Student: The target is a nucleotidyltransferase from Gammaproteobacteria, and the sequence shown may be only one domain of it.
Target sequence: MTPSFREILETLNQHEVEYIVVGGVAAVIHGAPTTTFDLDTLVRLEKTNAERLIRALSNLEARFREHHKPIYPTVEHILAGGHLLLITRAGPLDILGFIGENQCYEDLVDTSTELQMSVGSLRVLDLDELIAEKKRMGRSRDHAAVELLEAVRRHRSSQG
Starting binder sequence: MSEKEKIQLISAILLFKSVLALKAGKGKEAVEYAKEALKNAKYLKENGLLDEEAKAEIESQIQFMDLIEWIANPSEDVKKIMKKIMEEMKELIK

Predicted structure:
Amino acid sequence: MTPSFREILETLNQHEVEYIVVGGVAAVIHGAPTTTFDLDTLVRLEKTNAERLIRALSNLEARFREHHKPIYPTVEHILAGGHLLLITRAGPLDILGFIGENQCYEDLVDTSTELQMSVGSLRVLDLDELIAEKKRMGRSRDHAAVELLEAVRRHRSSQG
Amino acid sequence: MSEKEKIQLISAILLFKSVLALKAGKGKEAVEYAKEALKNAKYLKENGLLDEEAKAEIESQIQFMDLIEWIANPSEDVKKIMKKIMEEMKELIK
């Protein structure tokens, strides 16, 4: 199966999952290049959303990474709010209940960047929040990403 | 920096510019940047410089091009050309 961030996000959208794209893919969407191998999503920890997410994950043939026997995600796993490290037929997918200093979907959704598309929309972590998250992580590759993200922010400010 | 590393850096910058051009509605510029990135990938292959690390980076670039094209939803002419470029890049890294 060929990896596809698009296919994963299309499937989540088709199942009406409430999520925000975060991490490296969020950086690329804002215009800051990076190398990343998994898609990070912050999901709303609510029963109906967890049920929608499980249906989407079943369609993607998702399972927990790096187990010799397949272990499949459940509504209970999602509602527990942990970091679910999944592999799908379209590539790696991380499900997060929280980021940063215990911030959940409801804390971040109103400030998220909402990209309007021909069919629906896509929510991406706010540029300021993404910069703060990368600074907190402190890896050497995160320093380069912060510089590029800060350049994007300065450019947007000069355009008004 | 080695010749391979210079070409990989230039290719990453070109794909960054292609992504920005697509987001700005500048489809023609995006296509030109992507064409230059493809030319660089071909150079790496023709000169025996397309190792597994370089292939993985190109695969990542293809995924980002596909994602941003989906989000930006450019004209059909731009979509067609970009799809062809992505398919050629995929063939290079098989």
């Amino acid at each position: 199966m060929t990896p596809s961030f698009r296919e994963i996000l299309e499937t989540l959208n088709q199942h009406e999952v409430e999520y925000i794209v975060v991490g490296g893919v969020a950086a690329v969407i804002h215009g800051a290049p990076t190398t990343t191998f998994d898609l990070d999503t912050l999901v709303r920890l609510e029963k109906t959303n967890a049920e929608r997410l499980i249906r989407a994950l079943s369609n993607l043939e998702a399972r927990f990474r790096e187990h010799h026997k397949p272990i499949y995600p459940t509504v209970e796993h999602i509602l527990a709010g942990g970091h679910l490290l999944l592999i799908t037929r379209a590539g790696p997918l991380d499900i997060l209940g929280f980021i940063g200093e215990n911030q959940c979907y409801e804390d971040l959704v109103d400030t998220s960047t909402e990209l309007q598309m021909s069919v629906g929309s896509l929510r991406v972590l706010d540029l300021d929040e993404l910069i703060a998250e990368k600074k907190r992580m402190g890896r050497s590759r995160d320093h380069a990403a912060v510089e590029l993200l800060e350049a994007v922010r300065r450019h947007r400010s000069s355009q008004g | 920096m080695s010749e391979k590393e210079k070409i990989q850096l230039i290719s990453a910058i070109l794909l960054f510019k292609s992504v920005l051009a697509l987001k700005a509605g500048k489809g023609k510029e995006a296509v030109e940047y992507a064409k230059e990135a493809l030319k660089n990938a071909k150079y790496l292959k023709e000169n025996g410089l397309l190792d597994e690390e370089a292939k993985a980076e190109i695969e990542s670039q293809i995924q980002f091009m596909d994602l941003i094209e989906w989000i930006a939803n450019p004209s059909e002419d731009v979509k067609k050309i970009m799809k062809k470029i992505m398919e050629e890049m995929k063939e290079l890294i098989k």

Tutor: Every statement about binding here rests on scores computed from modelled structures; nothing has been measured in a laboratory.

Student: The first mutant carries two mutations in the binder's helix 1, Phe16→Ala and Lys23→Arg. Phe16 lies against the target's Gly31, Ala32 and Pro33. The side chain of Lys23 hydrogen-bonds to the backbone of target Ile29, close to Arg156, which is also positive. What happens?

Tutor: The pair is predicted to improve binding, so this mutant becomes the reference. Ala16 keeps only Pro33, while Arg23 keeps the hydrogen bond to Ile29 and its position near Arg156. Elsewhere, binder Ser60 now meets target Phe37. Perhaps the smaller side chain at 16 suits the loop better, but the two mutations come together and neither can take the credit alone.

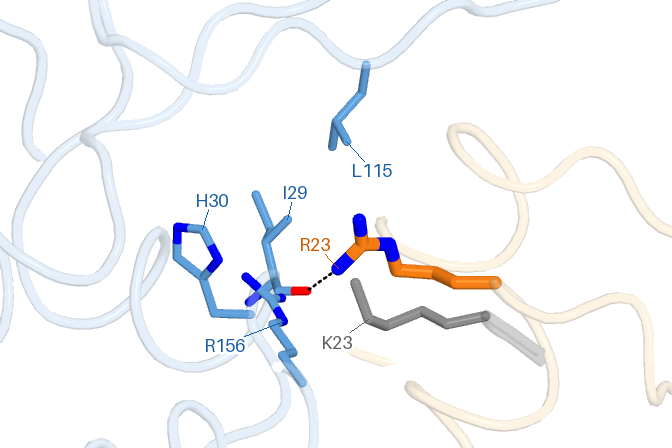
Lys23→Arg in the binder, with the old side chain in gray, the new one in orange and the target's Ile29, His30, Leu115 and Arg156 in blue. The close-ups each come from a single predicted structure, whose polar contacts are dashed; the text goes by what most predictions agree on, which may be fewer bonds.

Student: Next is Glu59→Asn in helix 3. Glu59 only grazes Pro3, near the start of the target chain. Does the change matter?

Tutor: Computed binding stays about level, and the reference is kept. Asn59 has no lasting contact with the target. Since Glu59 has so little contact to lose, a small effect is unsurprising.

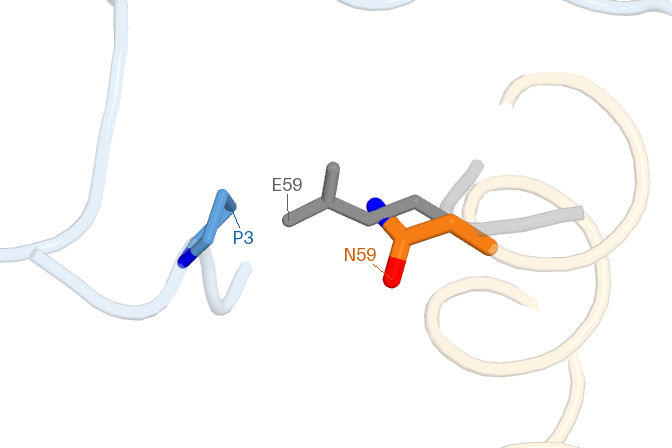
Glu59→Asn in the binder, shown with the target's Pro3.

Student: Ser18→Thr is in helix 1, where Ser18 has no lasting contact with the target. What does the extra methyl group do?

Tutor: The mutant is predicted to bind better, and Thr18 is carried forward. Thr18 doesn't touch the target either. The visible change is at binder Gln63, whose side chain now hydrogen-bonds to the backbone of target Ser4 and Phe5. How a mutation at 18 would lead to that, the contacts don't explain.

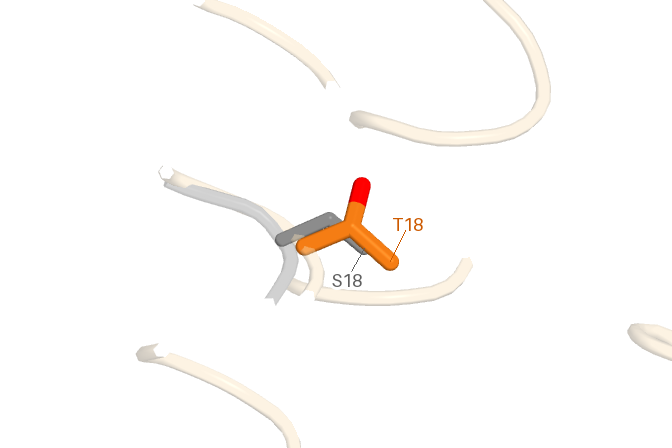
Ser18→Thr in the binder, a position with no target residue close enough to draw.

Student: Now Leu15→Ile in helix 1 is combined with Phe64→Arg in helix 3. Leu15 touches target Val28 only lightly. Phe64 sits among the target's Phe5, Val25, Val28 and Thr36. How does this mutant fare?

Tutor: It is expected to reduce affinity sharply, so the reference stays. Arg64 keeps only Val28, and Ile15 has no lasting contact. Nearby, binder Ser60 loses its hydrogen bond to the backbone of Thr36. A likely reason is that a charged side chain suits this largely nonpolar pocket poorly, though the share of Leu15→Ile is unknown.

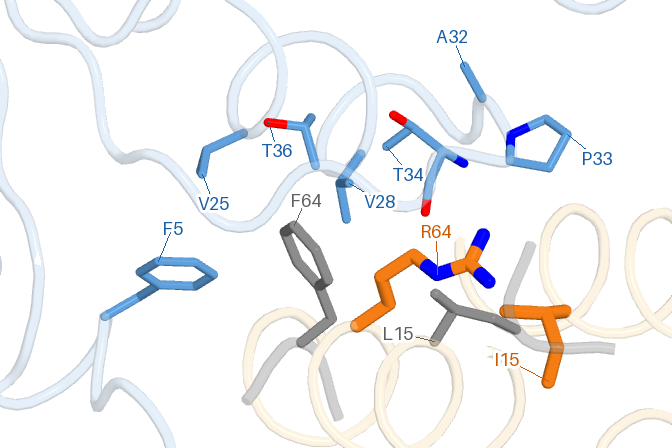
Leu15→Ile and Phe64→Arg in the binder, with the target's Phe5, Val25, Val28, Ala32, Pro33, Thr34 and Thr36.

Student: Glu57→Ser is in helix 3, and Glu57 makes slight contact with target Thr35. Is its charge needed?

Tutor: Apparently not: the predicted affinity is essentially unchanged, and the reference stands. Ser57 has the same slight contact with Thr35. With no charged partner listed for Glu57, removing its charge probably costs little.

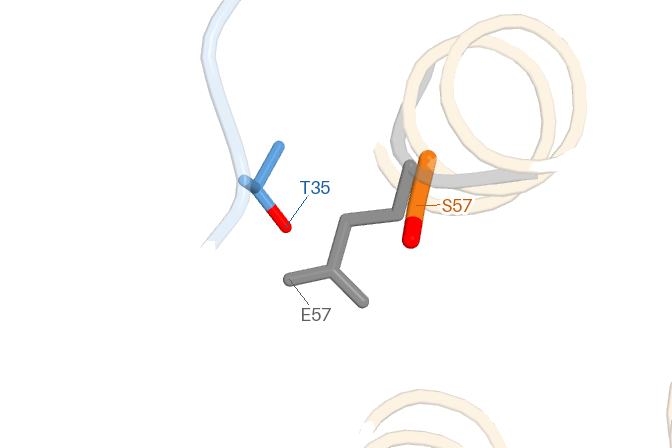
Glu57→Ser in the binder, beside the target's Thr35.

Student: What about Ala56→Gly, also in helix 3? The methyl group of Ala56 rests on target Phe37.

Tutor: Computed binding barely moves, and Ala56 stays in the reference. Gly56 has only a faint contact with Phe37. The methyl group is small, so its contact probably contributes little.

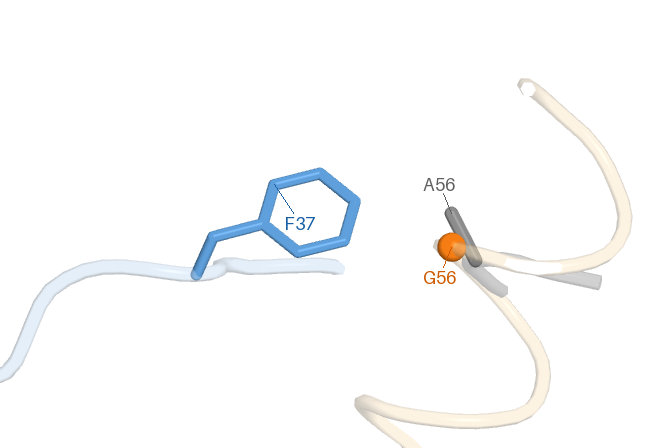
Ala56→Gly in the binder, beside the target's Phe37.

Student: The next mutant has Asp66→Ser and Ile68→Leu, both in helix 3. Asp66 forms a salt bridge with target Arg6, and Ile68 lies against target Ile29. What is the result?

Tutor: Computed binding goes down by a wide margin, and neither mutation is kept. Ser66 hydrogen-bonds to the backbone of Arg6 but can't form a salt bridge; binder Glu69 makes one with Arg6 instead. Leu68 has no lasting contact. The loss of a negative charge at 66 may hurt, but the mutant doesn't separate that from the change at 68.

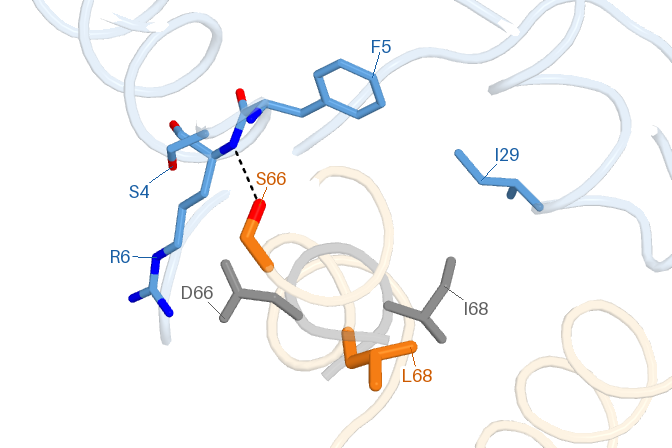
Asp66→Ser and Ile68→Leu in the binder, with the target's Ser4, Phe5, Arg6 and Ile29.

Student: Trp70→Leu stands alone. Trp70, in helix 3, covers the target's Arg6, Leu9, Glu10 and Met117. Can a smaller nonpolar residue replace it?

Tutor: Not according to the prediction, which has the mutant binding far worse. Trp70 remains in the reference. Leu70 reaches Arg6 and Met117 but loses Leu9 and Glu10. Leucine is probably too small to cover the same surface as the broad aromatic ring.

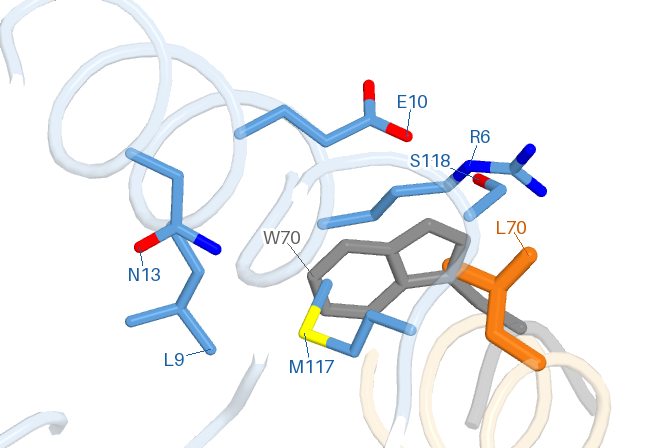
Trp70→Leu in the binder, with the target's Arg6, Leu9, Glu10, Asn13, Met117 and Ser118.

Student: Here Arg23→Lys restores the starting residue in helix 1, alongside Gln63→Phe in helix 3. Arg23 hydrogen-bonds to the backbone of Ile29 near Arg156. Gln63 touches Pro3 and Phe5, and its side chain hydrogen-bonds to the backbone of Ser4 and Phe5. What is the verdict?

Tutor: This mutant is predicted to impair binding severely, so the reference keeps Arg23 and Gln63. Lys23 makes the same listed contacts as Arg23. Phe63 touches Pro3, Phe5 and Phe37, but its side chain can't hydrogen-bond. Losing those bonds is a plausible cause, though the effect of Arg23→Lys isn't isolated.

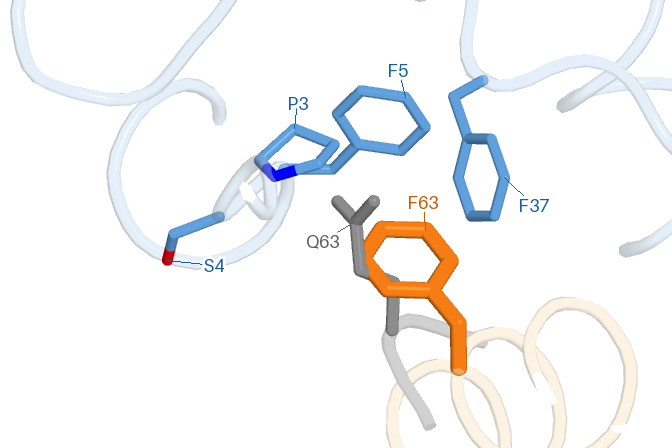
Gln63→Phe in the binder, with the target's Pro3, Ser4, Phe5 and Phe37.

Student: Back to position 64, with Phe64→Met alone. Phe64 still meets Phe5, Val25, Val28 and Thr36. Does this pocket need an aromatic ring?

Tutor: It seems not. The mutation is expected to enhance affinity, and Met64 joins the reference. It touches the same four target residues, while binder Leu15 and Val19 now reach Val28 and Ala16 reaches Gly31. Methionine is nonpolar but more flexible than phenylalanine, which may let the neighbouring residues settle closer.

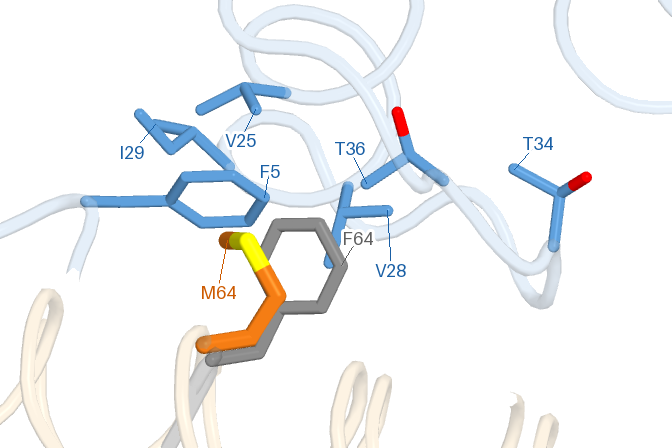
Phe64→Met in the binder, with the target's Phe5, Val25, Val28, Ile29, Thr34 and Thr36.

Student: Leu67→Arg and Ile71→Ala come together in helix 3. Leu67 lies against the target's Phe5, Arg6 and Leu9; Ile71 against Leu115, Met117 and Leu122. What do the predictions say?

Tutor: Predicted affinity falls steeply, and the reference is unchanged. The model can't place this mutant reliably on the target, so its new contacts can't be read. One mutation puts a positive charge near Arg6 and the other removes nonpolar bulk. Either could hurt, and the pair can't show which matters more.

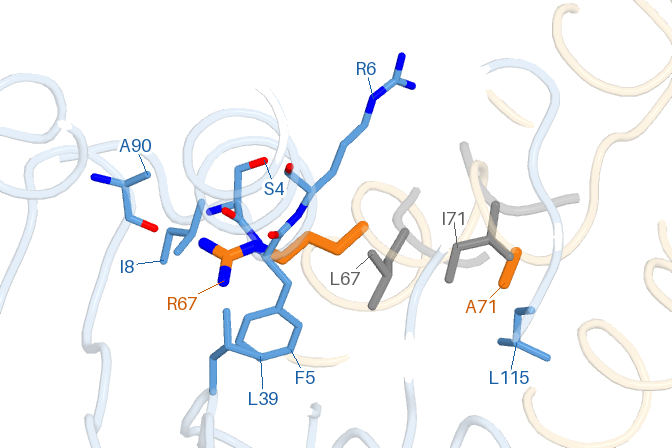
Leu67→Arg and Ile71→Ala in the binder, laid onto the earlier design's pose, with the target's Ser4, Phe5, Arg6, Ile8, Leu39, Ala90 and Leu115.

Student: In helix 1, Ala16→Phe brings back the starting residue, together with Leu20→Asp. Ala16 touches Gly31 and Pro33, and Leu20 touches Gly31. How does the pair do?

Tutor: It is predicted to bind much worse, and both mutations are dropped. Phe16 still meets Gly31 and Pro33, but Asp20 has no lasting contact, and binder Val19 loses Val28 and Ile29. Swapping a nonpolar side chain for a charged one at 20 is a reasonable suspect, but Phe16 may contribute too.

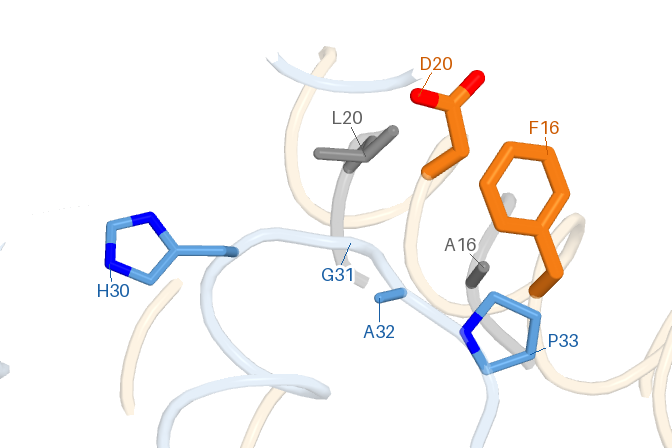
Ala16→Phe and Leu20→Asp in the binder, with the target's His30, Gly31, Ala32 and Pro33.

Student: Ser60→Leu is in helix 3. The side chain of Ser60 hydrogen-bonds to the backbone of target Thr36, and the residue also touches Phe37. Is the hydrogen bond essential?

Tutor: The prediction suggests not, as computed binding is about equal to the reference, which stays as it is. Leu60 gives up the hydrogen bond but lies against Phe5, Thr36 and Phe37. The added nonpolar contact may offset the lost polar one.

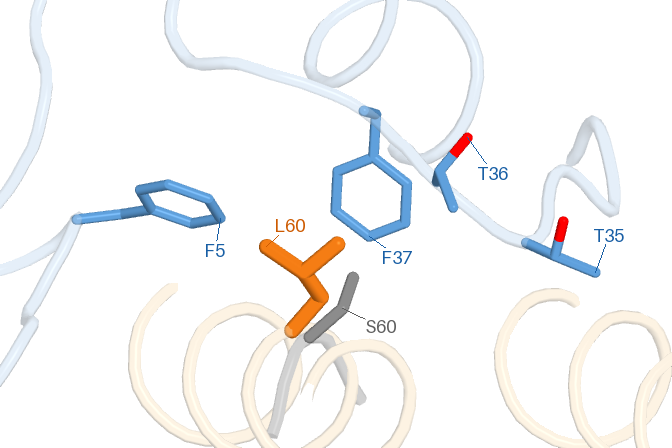
Ser60→Leu in the binder, with the target's Phe5, Thr35, Thr36 and Phe37.

Student: Next come Arg23→Tyr in helix 1 and Leu67→Phe in helix 3. Arg23 touches Ile29 and hydrogen-bonds to its backbone, near Arg156. Leu67 still meets Phe5, Arg6 and Leu9. Do the two rings help?

Tutor: No, a large drop in affinity is predicted, and the reference holds. Tyr23 touches Ile29 without the hydrogen bond. Phe67 loses Arg6 but gains Val25 and Ile29. The lost hydrogen bond and the bulkier residue at 67 are both possible causes, and this mutant can't tell them apart.

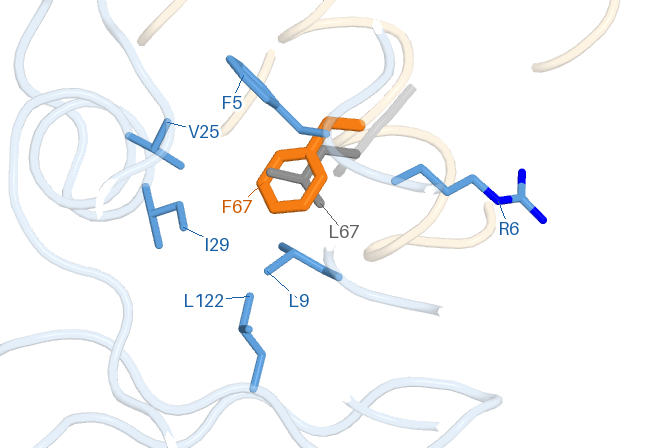
Leu67→Phe in the binder, with the target's Phe5, Arg6, Leu9, Val25, Ile29 and Leu122.

Student: Then Leu67→Trp, alone, is informative. The old residue is the same Leu67, against Phe5, Arg6 and Leu9. What does an even larger ring do?

Tutor: It is expected to reduce affinity greatly, so Leu67 stays. Trp67 keeps all three contacts and adds Ile29 and Leu122, so its own contacts don't explain the result. Around it, however, Ser60 loses its hydrogen bond to Thr36 and Gln63 loses one to Phe5. Perhaps the bulk of tryptophan disturbs its neighbours.

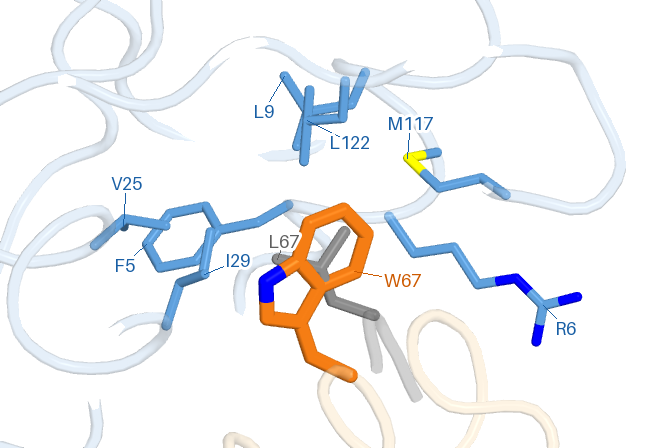
Leu67→Trp in the binder, with the target's Phe5, Arg6, Leu9, Val25, Ile29, Met117 and Leu122.

Student: Two helix 3 positions return together as Glu57→Ala and Ser60→Arg. Glu57 lies against Thr35; Ser60 hydrogen-bonds to the backbone of Thr36 and touches Phe37. Does a positive charge at 60 find a partner?

Tutor: It does, in the model, yet computed binding is much the same and the reference remains. Arg60 forms a salt bridge with target Asp38, hydrogen-bonds to the backbone of Phe37 and touches its side chain. Ala57 has no lasting contact, and binder Met64 loses Phe5 and Thr36. Those losses may cancel the gains.

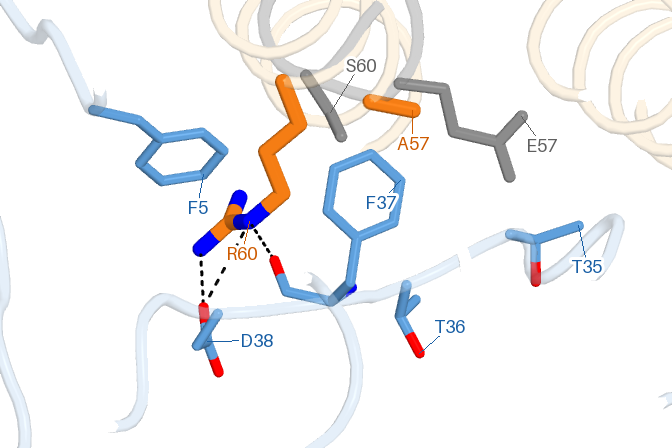
Glu57→Ala and Ser60→Arg in the binder, with the target's Phe5, Thr35, Thr36, Phe37 and Asp38.

Student: Helix 1 again: Ala16→Val with Arg23→His. Ala16 touches Gly31 and Pro33. Arg23 touches Ile29 and hydrogen-bonds to its backbone. What follows?

Tutor: Binding is predicted to be far weaker, and neither mutation is adopted. Val16 keeps Pro33 but not Gly31, and His23 merely brushes Ile29, with no hydrogen bond. That lost bond may matter, as may the extra bulk at 16; the two effects can't be separated.

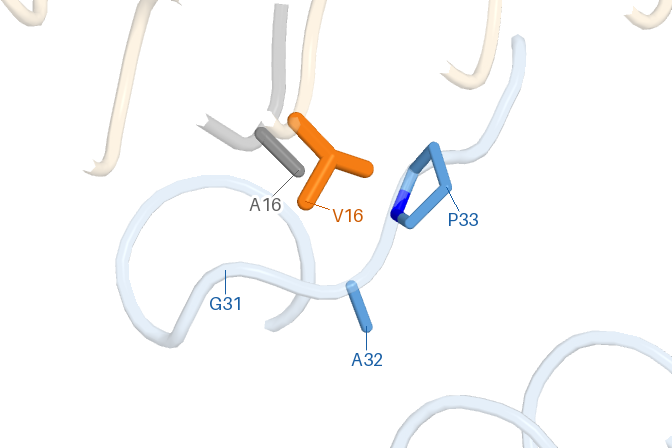
Ala16→Val in the binder, with the target's Gly31, Ala32 and Pro33.

Student: Met64→Ile tests position 64 once more, by itself. Met64 touches Phe5, Val25, Val28 and Thr36. Does the shape of the nonpolar side chain matter?

Tutor: Not noticeably: the predicted affinity is about the same, and Met64 remains in the reference. Ile64 keeps Phe5 and Val28 but loses Val25 and Thr36. Staying nonpolar probably accounts for much of the tolerance.

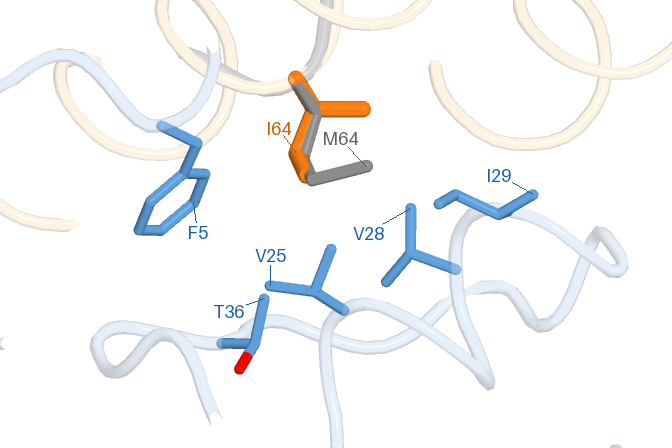
Met64→Ile in the binder, with the target's Phe5, Val25, Val28, Ile29 and Thr36.

Student: Which design is the overall best, then?

Tutor: It is the reference as it now stands, with Phe16→Ala, Ser18→Thr, Lys23→Arg and Phe64→Met. It is predicted to bind far better than the starting design.
Final binder sequence: MSEKEKIQLISAILLAKTVLALRAGKGKEAVEYAKEALKNAKYLKENGLLDEEAKAEIESQIQMMDLIEWIANPSEDVKKIMKKIMEEMKELIK

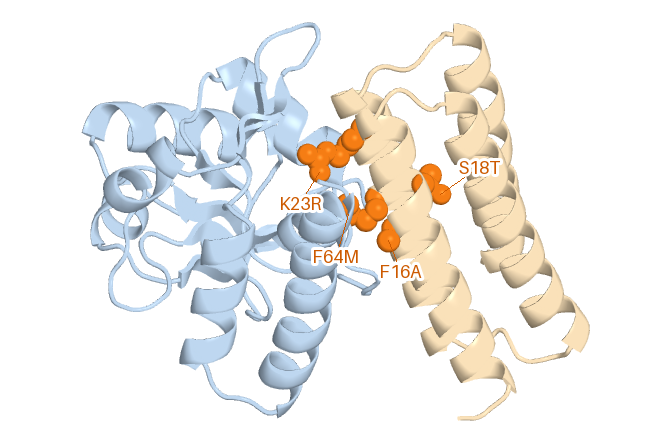
The whole final complex, with the target in pale blue, the binder in pale orange and the side chains that differ from the start as orange spheres.

Student: What does this target want from a binder?

Tutor: The predictions favor two helices with different jobs. On helix 3, position 70 wants the broad ring of Trp against Arg6, Leu9, Glu10 and Met117; Leu is too little. Position 67 wants Leu: Trp alone is costly, and Arg and Phe also fail, though each alongside another mutation. Position 64 wants a flexible or compact nonpolar residue, with Met ahead of Phe and Ile about equal to Met; Arg does badly there in a pair.

Student: And the polar positions?

Tutor: Gln63, bonding to the backbone of Ser4 and Phe5, and Asp66, paired with Arg6, look worth keeping, though each is tested only in a pair. The same doubt covers Ile71, whose nonpolar side chain meets Leu115, Met117 and Leu122. On helix 1, the best design has small Ala16 by Gly31 and Pro33, nonpolar Leu20 by Gly31, and Arg23 bonded to the backbone of Ile29. No mutant isolates any of these three.

Student: Where is there freedom, and what should be avoided?

Tutor: Positions 56, 57, 59 and 60 tolerate the changes tried, so they offer little gain but some room. Best avoided are a charge in the nonpolar pocket around position 64, extra bulk at 67 and a smaller residue at 70. Thr18 is a reminder that a mutation can be predicted to help without touching the target, for reasons the contacts don't show.